# Designing a minibinder for the β-sheet of LolB

How does a small helical protein grip a surface where glycines and short side chains lie among long, charged ones? This is the problem posed by a site on LolB, a bacterial outer-membrane lipoprotein. Covering its strands and loops displaces water, and any charge buried along the way needs a new partner.

The target sequence: MSQNLRAAWALAAGLLLAGCSALPTRTPAPVAAATPDAAAQQVEAARVQWLQAHPDWAFQGRVAISNGRNGGSGRIDWKQQHRQYEVQLSAPVTRQSWRLTGDSHSEAGRLEGMEGGPREGENAEQLLLEATGWEIPVNLLPQWVRGQVASDTEAPEHVDYDAQGRPRTLRQMGWDIDFQEWYPPSDGQPALPRRIEARNGGAKVRLLVDHWDIPAQ

The starting binder, 70 residues long: GPLTPEEQEAAFQRVLAQLEQWAADQKAAGRDPAHMEIYERFWELMKQNGPRDPSDEQWYRFLVLQARLL

The two are predicted to dock like this:
């Protein structure tokens, strides 16, 4: 995070105009919705069962949040122990950080990181929004972030699937969720989302999961 | 094969330079990019020309640039 890195920007700006236009772009097309075959459906069912058997997990990631023209970007660290969560949010440019704790089956929560000490509230999402300006769906995100339709709430209005049988897009509880990229299965772990977009009205959350930490059972 | 750390850094520097030029072009055309527009353009450029994942230091450098462009 050195201030010295700013100087490199000016030197590189003029070199990009000619060379890169000749190369084929490798930006993936958006993944279309598909009807998965029976084998893909069986793999997805196994993935869902595995997730249900692993209720303790964490991830570290990068997040951008907006509501209209304004927004914030930073890091998110999520720890889930069964129903209880602890979410660390940080905005490193402004040197701000917050810690939200709660129970994913309750709307209540406790937020630390403000002047004046910790606050408790009956609506953790509202508490976070009022303190930070960041609208994050913390009660349902534990299921969405792992590539699941949220249970214990209203059924989704819409779910599309990819060819691997996993959710591609869904609309649930007023949020549109888009699963844009996945980590492949590895080390006894099934596929898990890497890049997720969530929208609700003017609110948008873009999440990049850098690392999943799910203890073996 | 995978890029070396030096090649990844060079690719990342080009992405930031492209982002800064894009923002300058937008402003010259009378459009002031919003926070999410800058973020989305950054990732578009990363997917086209950059390393797959920015390091922590690279991510911070992007965040500083984004703040400057707003």
């Amino acid at each position: 995070m050195s201030q010295n890195l700013r100087a490199a920007w000016a030197l590189a700006a003029g070199l990009l105009l000619a060379g890169c236009s000749a190369l084929p772009t490798r930006t993936p097309a958006p993944v279309a919705a598909a009807t998965p075959d029976a084998a893909a459906q069986q793999v997805e069912a196994a993935r869902v069962q595995w997730l249900q058997a692993h209720p303790d997990w964490a991830f570290q990631g990068r997040v951008a949040i907006s509501n209209g023209r304004n927004g914030g970007s930073g890091r998110i660290d999520w720890k889930q122990q069964h129903r209880q969560y602890e979410v660390q949010l940080s905005a490193p440019v402004t040197r701000q950080s917050w810690r939200l704790t709660g129970d994913s089956h309750s709307e209540a929560g406790r937020l630390e990181g403000m002047e004046g000490g910790p606050r408790e509230g009956e609506n953790a999402e509202q508490l976070l929004l009022e303190a930070t300006g960041w609208e994050i769906p913390v009660n349902l995100l534990p299921q969405w972030v792992r590539g699941q339709v949220a249970s214990d709430t209203e059924a989704p209005e819409h779910v599309d699937y990819d060819a691997q049988g996993r959710p591609r897009t869904l609309r649930q509880m007023g949020w549109d969720i888009d699963f844009q990229e996945w980590y492949p299965p590895s080390d006894g772990q099934p596929a898990l989302p890497r890049r997720i977009e969530a929208r609700n009205g003017g609110a948008k959350v873009r999440l990049l999961v850098d690392h999943w930490d799910i203890p073996a059972q | 094969g995978p890029l070396t750390p030096e090649e990844q850094e060079a690719a990342f520097q080009r992405v930031l330079a492209q982002l800064e030029q894009w923002a300058a072009d937008q402003k010259a055309a009378g459009r002031d990019p919003a926070h999410m527009e800058i973020y989305e353009r950054f990732w578009e450029l990363m997917k086209q020309n950059g390393p797959r994942d920015p390091s922590d230091e690279q991510w911070y450098r992007f965040l500083v640039l984004q703040a400057r462009l707003l």

Every structure and every effect on binding described here is computed, not measured. Each candidate is compared with the parent sequence, the best design up to that point, and all swaps are in the binder.

## 1. L16F

What happens when L16F puts an aromatic ring in helix 1? Predicted affinity stays about level, and the parent sequence stands. The pose shifts, but neither leucine nor phenylalanine keeps steady contact with LolB, which may be why the swap matters so little.

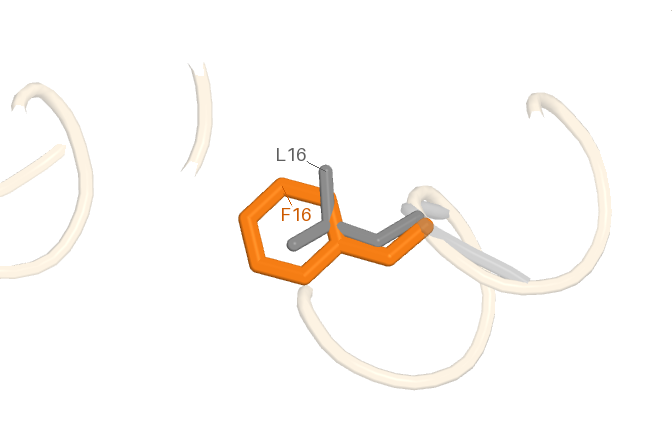
L16F, with the old binder laid onto the new pose; old side chains are gray, new ones orange and target residues blue, though none is near enough to draw here. Only one of the repeated predictions is pictured each time, with dashes for its possible hydrogen bonds; only those that persist from model to model count as bonds in the text.

## 2. M36V

Can the short, branched valine of M36V stand in for methionine in helix 2? The result is a large predicted loss. Methionine lies against the target's A64, I65, S66, K204 and R206, whereas valine, in a shifted pose, reaches only S66 and K204. It is probably too short to cover this part of the sheet.

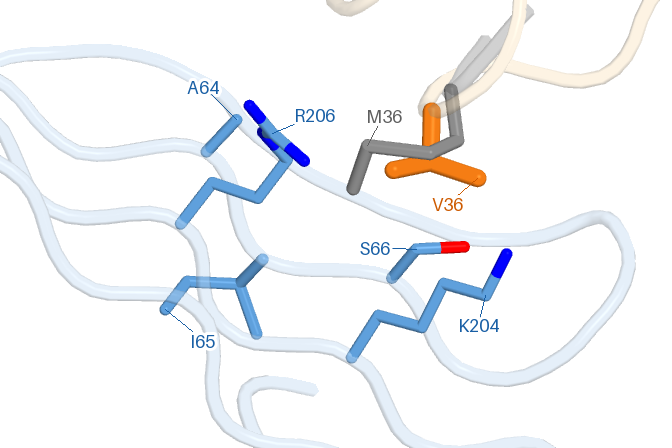
M36V beside target A64, I65, S66, K204 and R206.

## 3. E57P

How does helix 3 respond to E57P? Predicted affinity falls sharply, and the binder can no longer be placed reliably. The glutamate has no lasting target partner, so lost contacts do not explain this. Proline lacks a backbone amide hydrogen and may distort the helix.

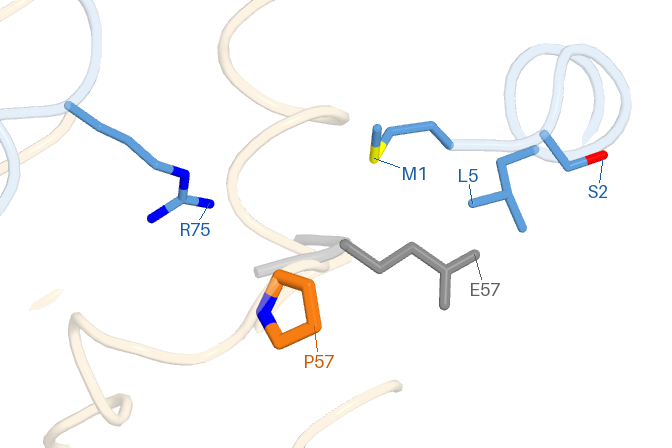
E57P laid onto the earlier pose, with target M1, S2, L5 and R75.

## 4. R14W, E40N, K47L

What if R14W in helix 1 joins E40N and K47L in helix 2? Together they bring a predicted loss. Position 14 stays off the interface. The binder's E40 forms salt bridges with target K204 and R206, while asparagine only touches and hydrogen-bonds to R206. K47L gives up a bridge to target E181, and a like-charge approach to R195, for contact with P28.

The pose shifts and binder R52 takes over the E181 bridge. The missing charge pairs may outweigh this, but no single swap can be blamed.

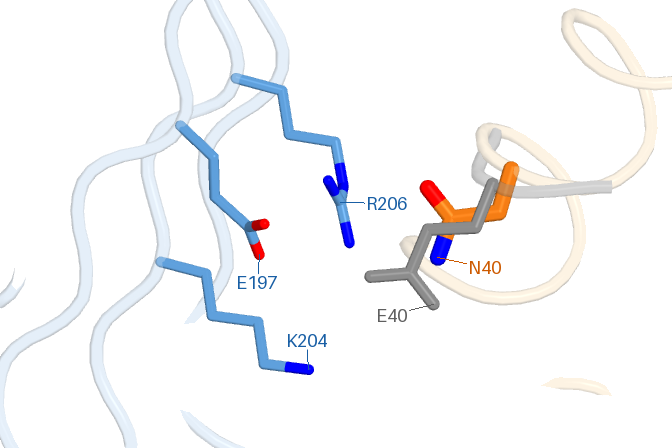
E40N with target E197, K204 and R206.

## 5. W59Q

Does helix 3 tolerate W59Q, a polar amide in place of an indole? The predicted loss is large, and no dependable pose emerges. Tryptophan rests against target R62, and its broad ring probably gives the arginine a surface that glutamine cannot.

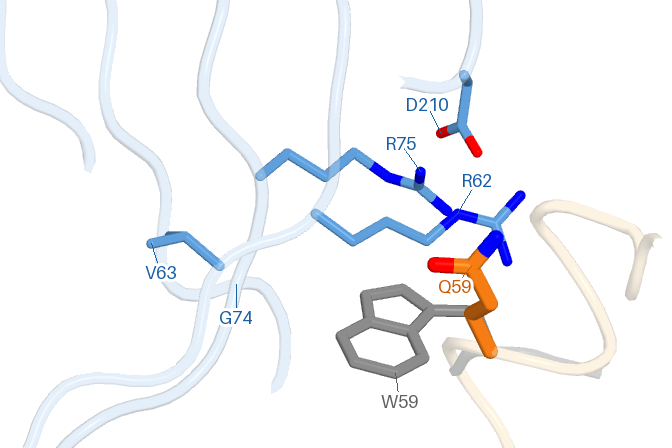
W59Q laid onto the earlier pose, with target R62, V63, G74, R75 and D210.

## 6. E20D

What comes of shortening an acid in helix 1 with E20D? Predicted affinity hardly moves, so the swap is not kept. Although the pose shifts, the charge is conserved and neither side chain consistently meets LolB.

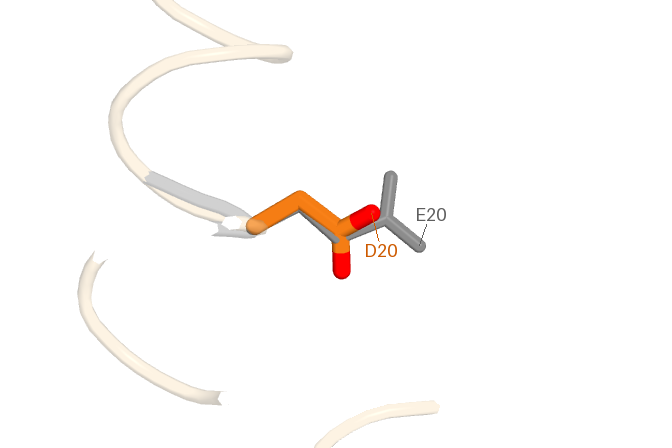
E20D, with the old binder laid onto the new pose and no target residue near enough to draw.

## 7. E40R, R52F, L63F

How do E40R in helix 2, R52F in the following loop and L63F in helix 3 fare together? Predicted affinity drops steeply, leaving the pose uncertain. In the parent sequence, E40 pairs with target K204 and R206, R52 lies against target R194 despite their like charges, and L63 touches target S73 and P92. Reversing the charge at position 40 plausibly causes repulsion, though either phenylalanine could contribute.

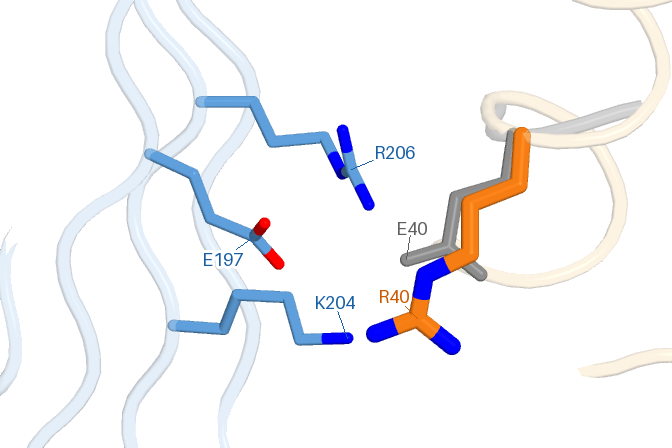
E40R laid onto the earlier pose, with target E197, K204 and R206.

## 8. H35F

What does H35F, an exchange of rings in helix 2, do? It gives a predicted gain, and this candidate becomes the parent sequence. Like histidine, phenylalanine covers target G71, G72 and S73 and shares a backbone hydrogen bond with R69. It loses the hydrogen bond to S73 but adds contact with target A64 and N70.

As the pose shifts, binder L63 reaches target V93, and binder Q66 loses its own bond to S73. Glycines leave the sheet exposed, and covering it with a larger nonpolar ring seems worth more than those bonds.

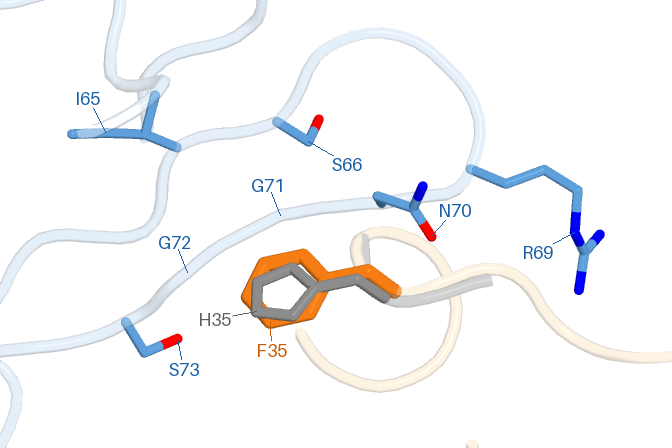
H35F among target I65, S66, R69, N70, G71, G72 and S73.

## 9. E40A

What follows when E40A trims this helix 2 side chain to a methyl? Predicted affinity falls. Alanine avoids the like charge of target E197, but it only grazes R206, where glutamate forms a salt bridge. That attraction apparently outweighs the nearby repulsion.

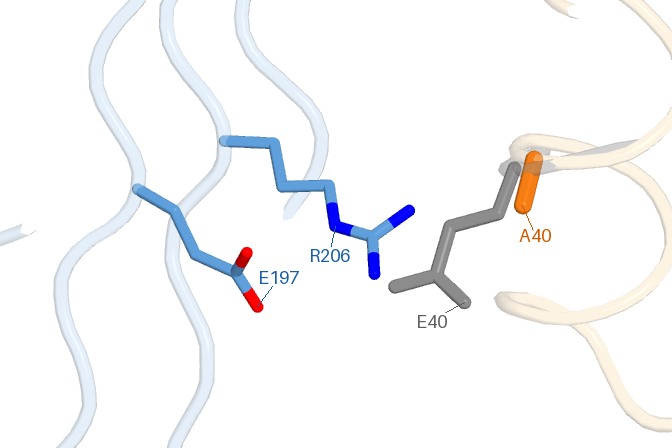
E40A with target E197 and R206.

## 10. F35Y, Y39H, P54E

Where do F35Y and Y39H in helix 2, with P54E in the next loop, take the design? They lead to a predicted loss. Tyrosine at position 35 hydrogen-bonds to target S73 but leaves A64, while histidine at 39 keeps A64 and loses R206. Glutamate at 54 exchanges a backbone hydrogen bond to target R62 for a salt bridge.

Binder W43 also gains contact with target R206, and binder W59 with G74 and P92. Poorer coverage by positions 35 and 39 may outweigh these additions, but the effects cannot be separated.

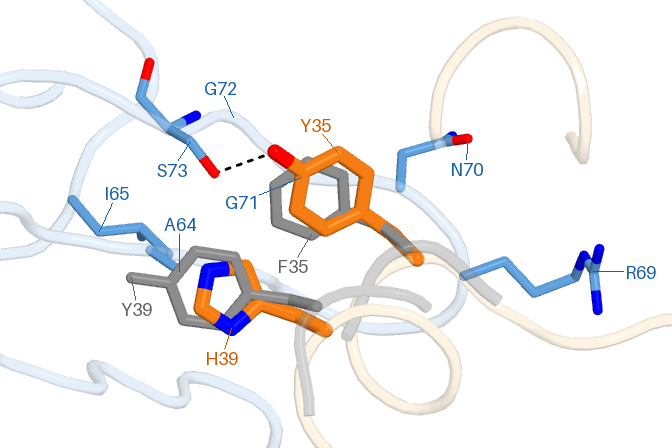
F35Y and Y39H with target A64, I65, R69, N70, G71, G72 and S73.

## 11. W59Q

Does W59Q behave differently now that the binder carries F35? Again there is a large predicted loss, with no trustworthy pose. The tryptophan still leans on target R62 in this parent sequence, and the new ring in helix 2 does not appear to make up for its removal.

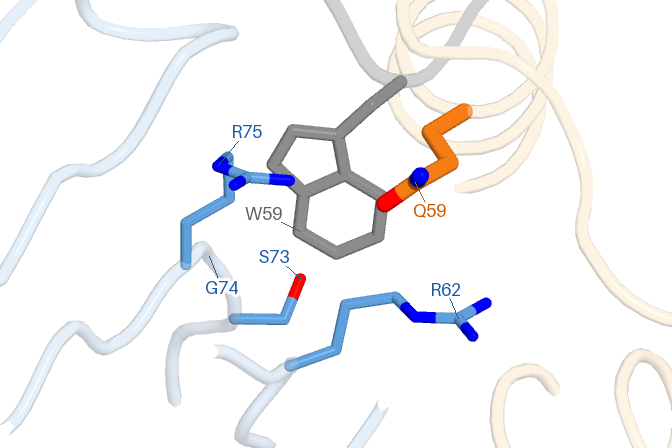
W59Q with target R62, S73, G74 and R75.

## 12. D32N, A34Q, R52K

What about the loop swaps D32N, A34Q and R52K? Predicted affinity falls a long way. Binder D32 holds target R69 through a salt bridge and a backbone hydrogen bond, and A34 nestles against the same arginine. Afterwards, asparagine has no steady partner and glutamine merely brushes target G68. Position 52 skims target R194 either way.

Binder F35 also loses its backbone bond to R69 and its contact with N70. Release of this target loop is the likely cause, though no swap is tested alone.

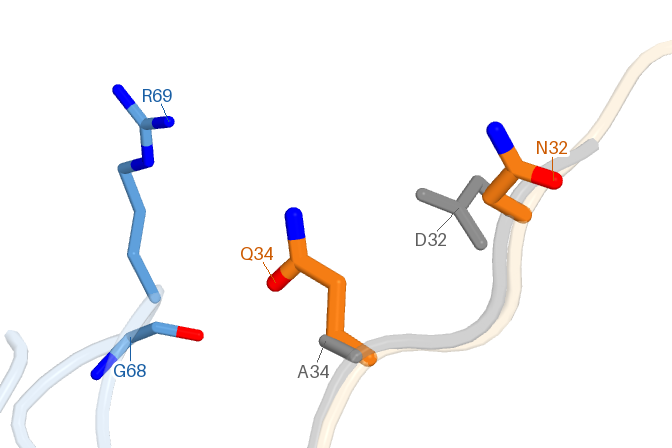
A34Q and D32N beside target G68 and R69.

## 13. E40D

Does it matter when E40D removes one methylene in helix 2? Predicted affinity rises, and the swap is carried forward. Aspartate keeps the salt bridge to target R206 and stays near E197, but no longer lies along the arginine. The contacts do not explain the gain, although a shorter acid may give up less freedom on pairing.

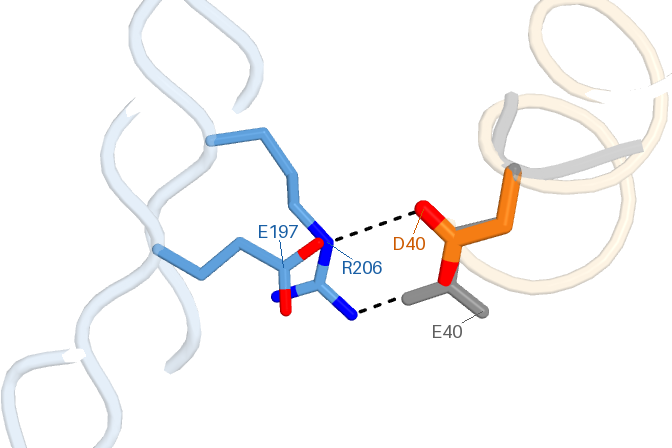
E40D with target E197 and R206.

## 14. P54V

What changes when P54V replaces the proline in the loop before helix 3? Predicted affinity is essentially unchanged, and proline stays. Valine makes only glancing contact with target R62, where proline sits closely, suggesting that this packing contributes little.

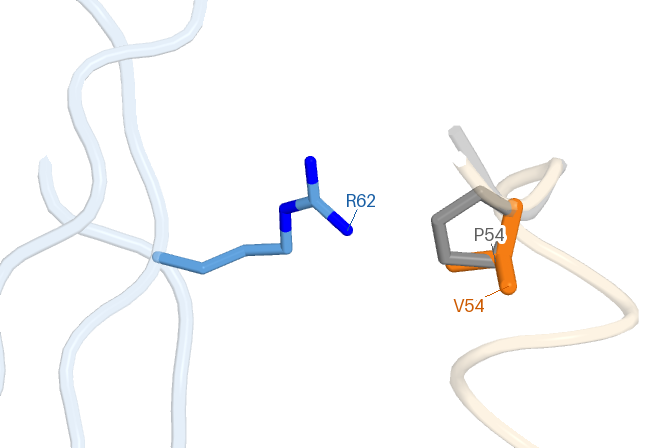
P54V beside target R62, with the old binder laid onto the new pose.

## 15. S55D, W59F, Q66L

How does S55D in the loop combine with W59F and Q66L in helix 3? The outcome is a predicted gain, and all three enter the parent sequence. Phenylalanine keeps tryptophan's contact with target R62 and adds G74. Position 55 has no steady partner before or after, and Q66L removes a faint contact with target S73.

Elsewhere, binder P54 and L70 gain backbone hydrogen bonds to target R62 and R69 respectively, while binder F35 loses target A64 and binder L63 loses V93. Set beside W59Q, this suggests that position 59 needs a ring, though the gain belongs to the swaps jointly.

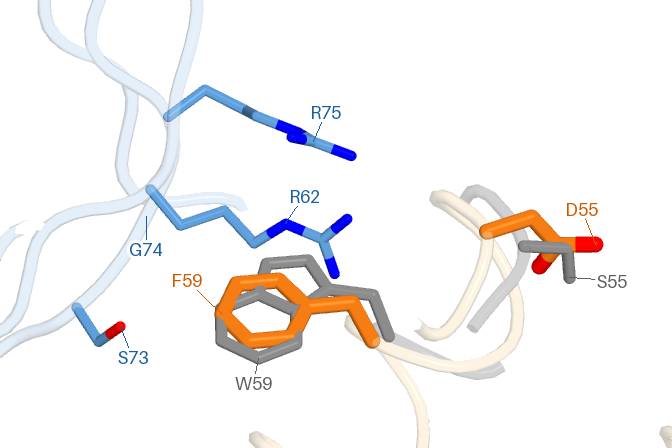
W59F and S55D with target R62, S73, G74 and R75.

## 16. M36E

What happens when M36E puts an acid of similar length in helix 2? Predicted affinity falls, so methionine remains. Glutamate forms salt bridges with target K204 and R206 and hydrogen-bonds to S66, but abandons A64 and I65. Binder F35 picks up A64 and S66, while binder P33 and L70 lose backbone bonds to target R69.

As with valine, position 36 covers less of the sheet, and the new charge pairs may not repay the cost of stripping water from a carboxylate.

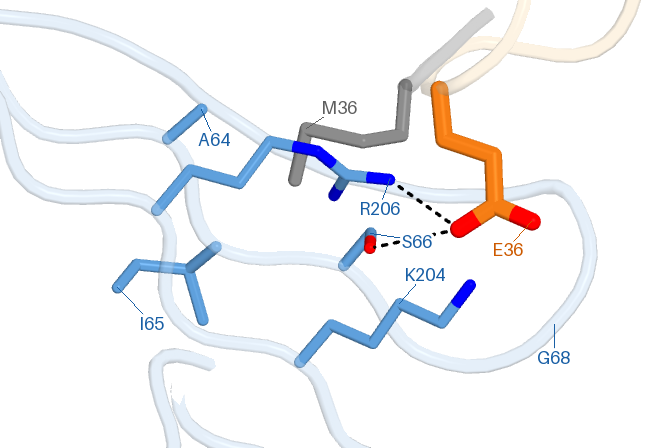
M36E with target A64, I65, S66, G68, K204 and R206.

## What LolB asks of a binder

The best design is candidate 15: GPLTPEEQEAAFQRVLAQLEQWAADQKAAGRDPAFMEIYDRFWELMKQNGPRDPDDEQFYRFLVLLARLL

It carries H35F, E40D, S55D, W59F and Q66L, with a large predicted gain over the start and a confidently modelled interface.

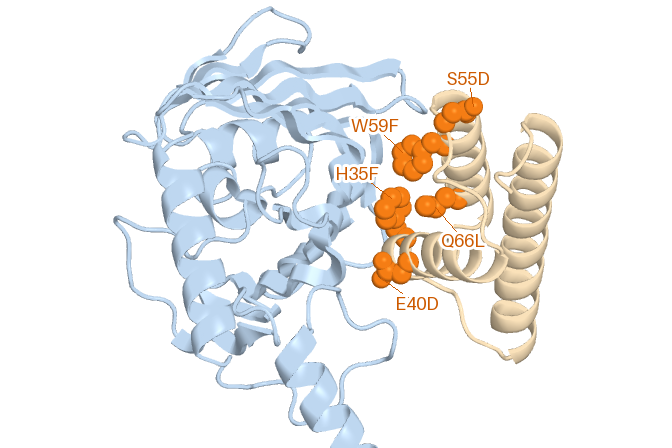
The final complex, with LolB pale blue, the binder pale orange and the side chains that differ from the start as orange spheres.

The predictions favor nonpolar cover for the sheet: phenylalanine at binder position 35 over target G71 and G72, methionine at 36 reaching A64 and I65, and an aromatic ring at 59 against R62. Binder Y39, W43, Y60 and L63 extend this surface, though none is tested alone.

Around it, they favor acids facing the target's arginines: aspartate at position 40 for R206 and, on less direct evidence, D32 with a small neighbor at 34 for R69. Binder D53 and D56, never varied, pair with target R194 and R75.

They disfavor a short or acidic residue at 36, removal of the acid at 40, glutamine at 59 and proline at 57. On this target, an extra salt bridge appears to be a poor trade when it costs nonpolar contact with the sheet.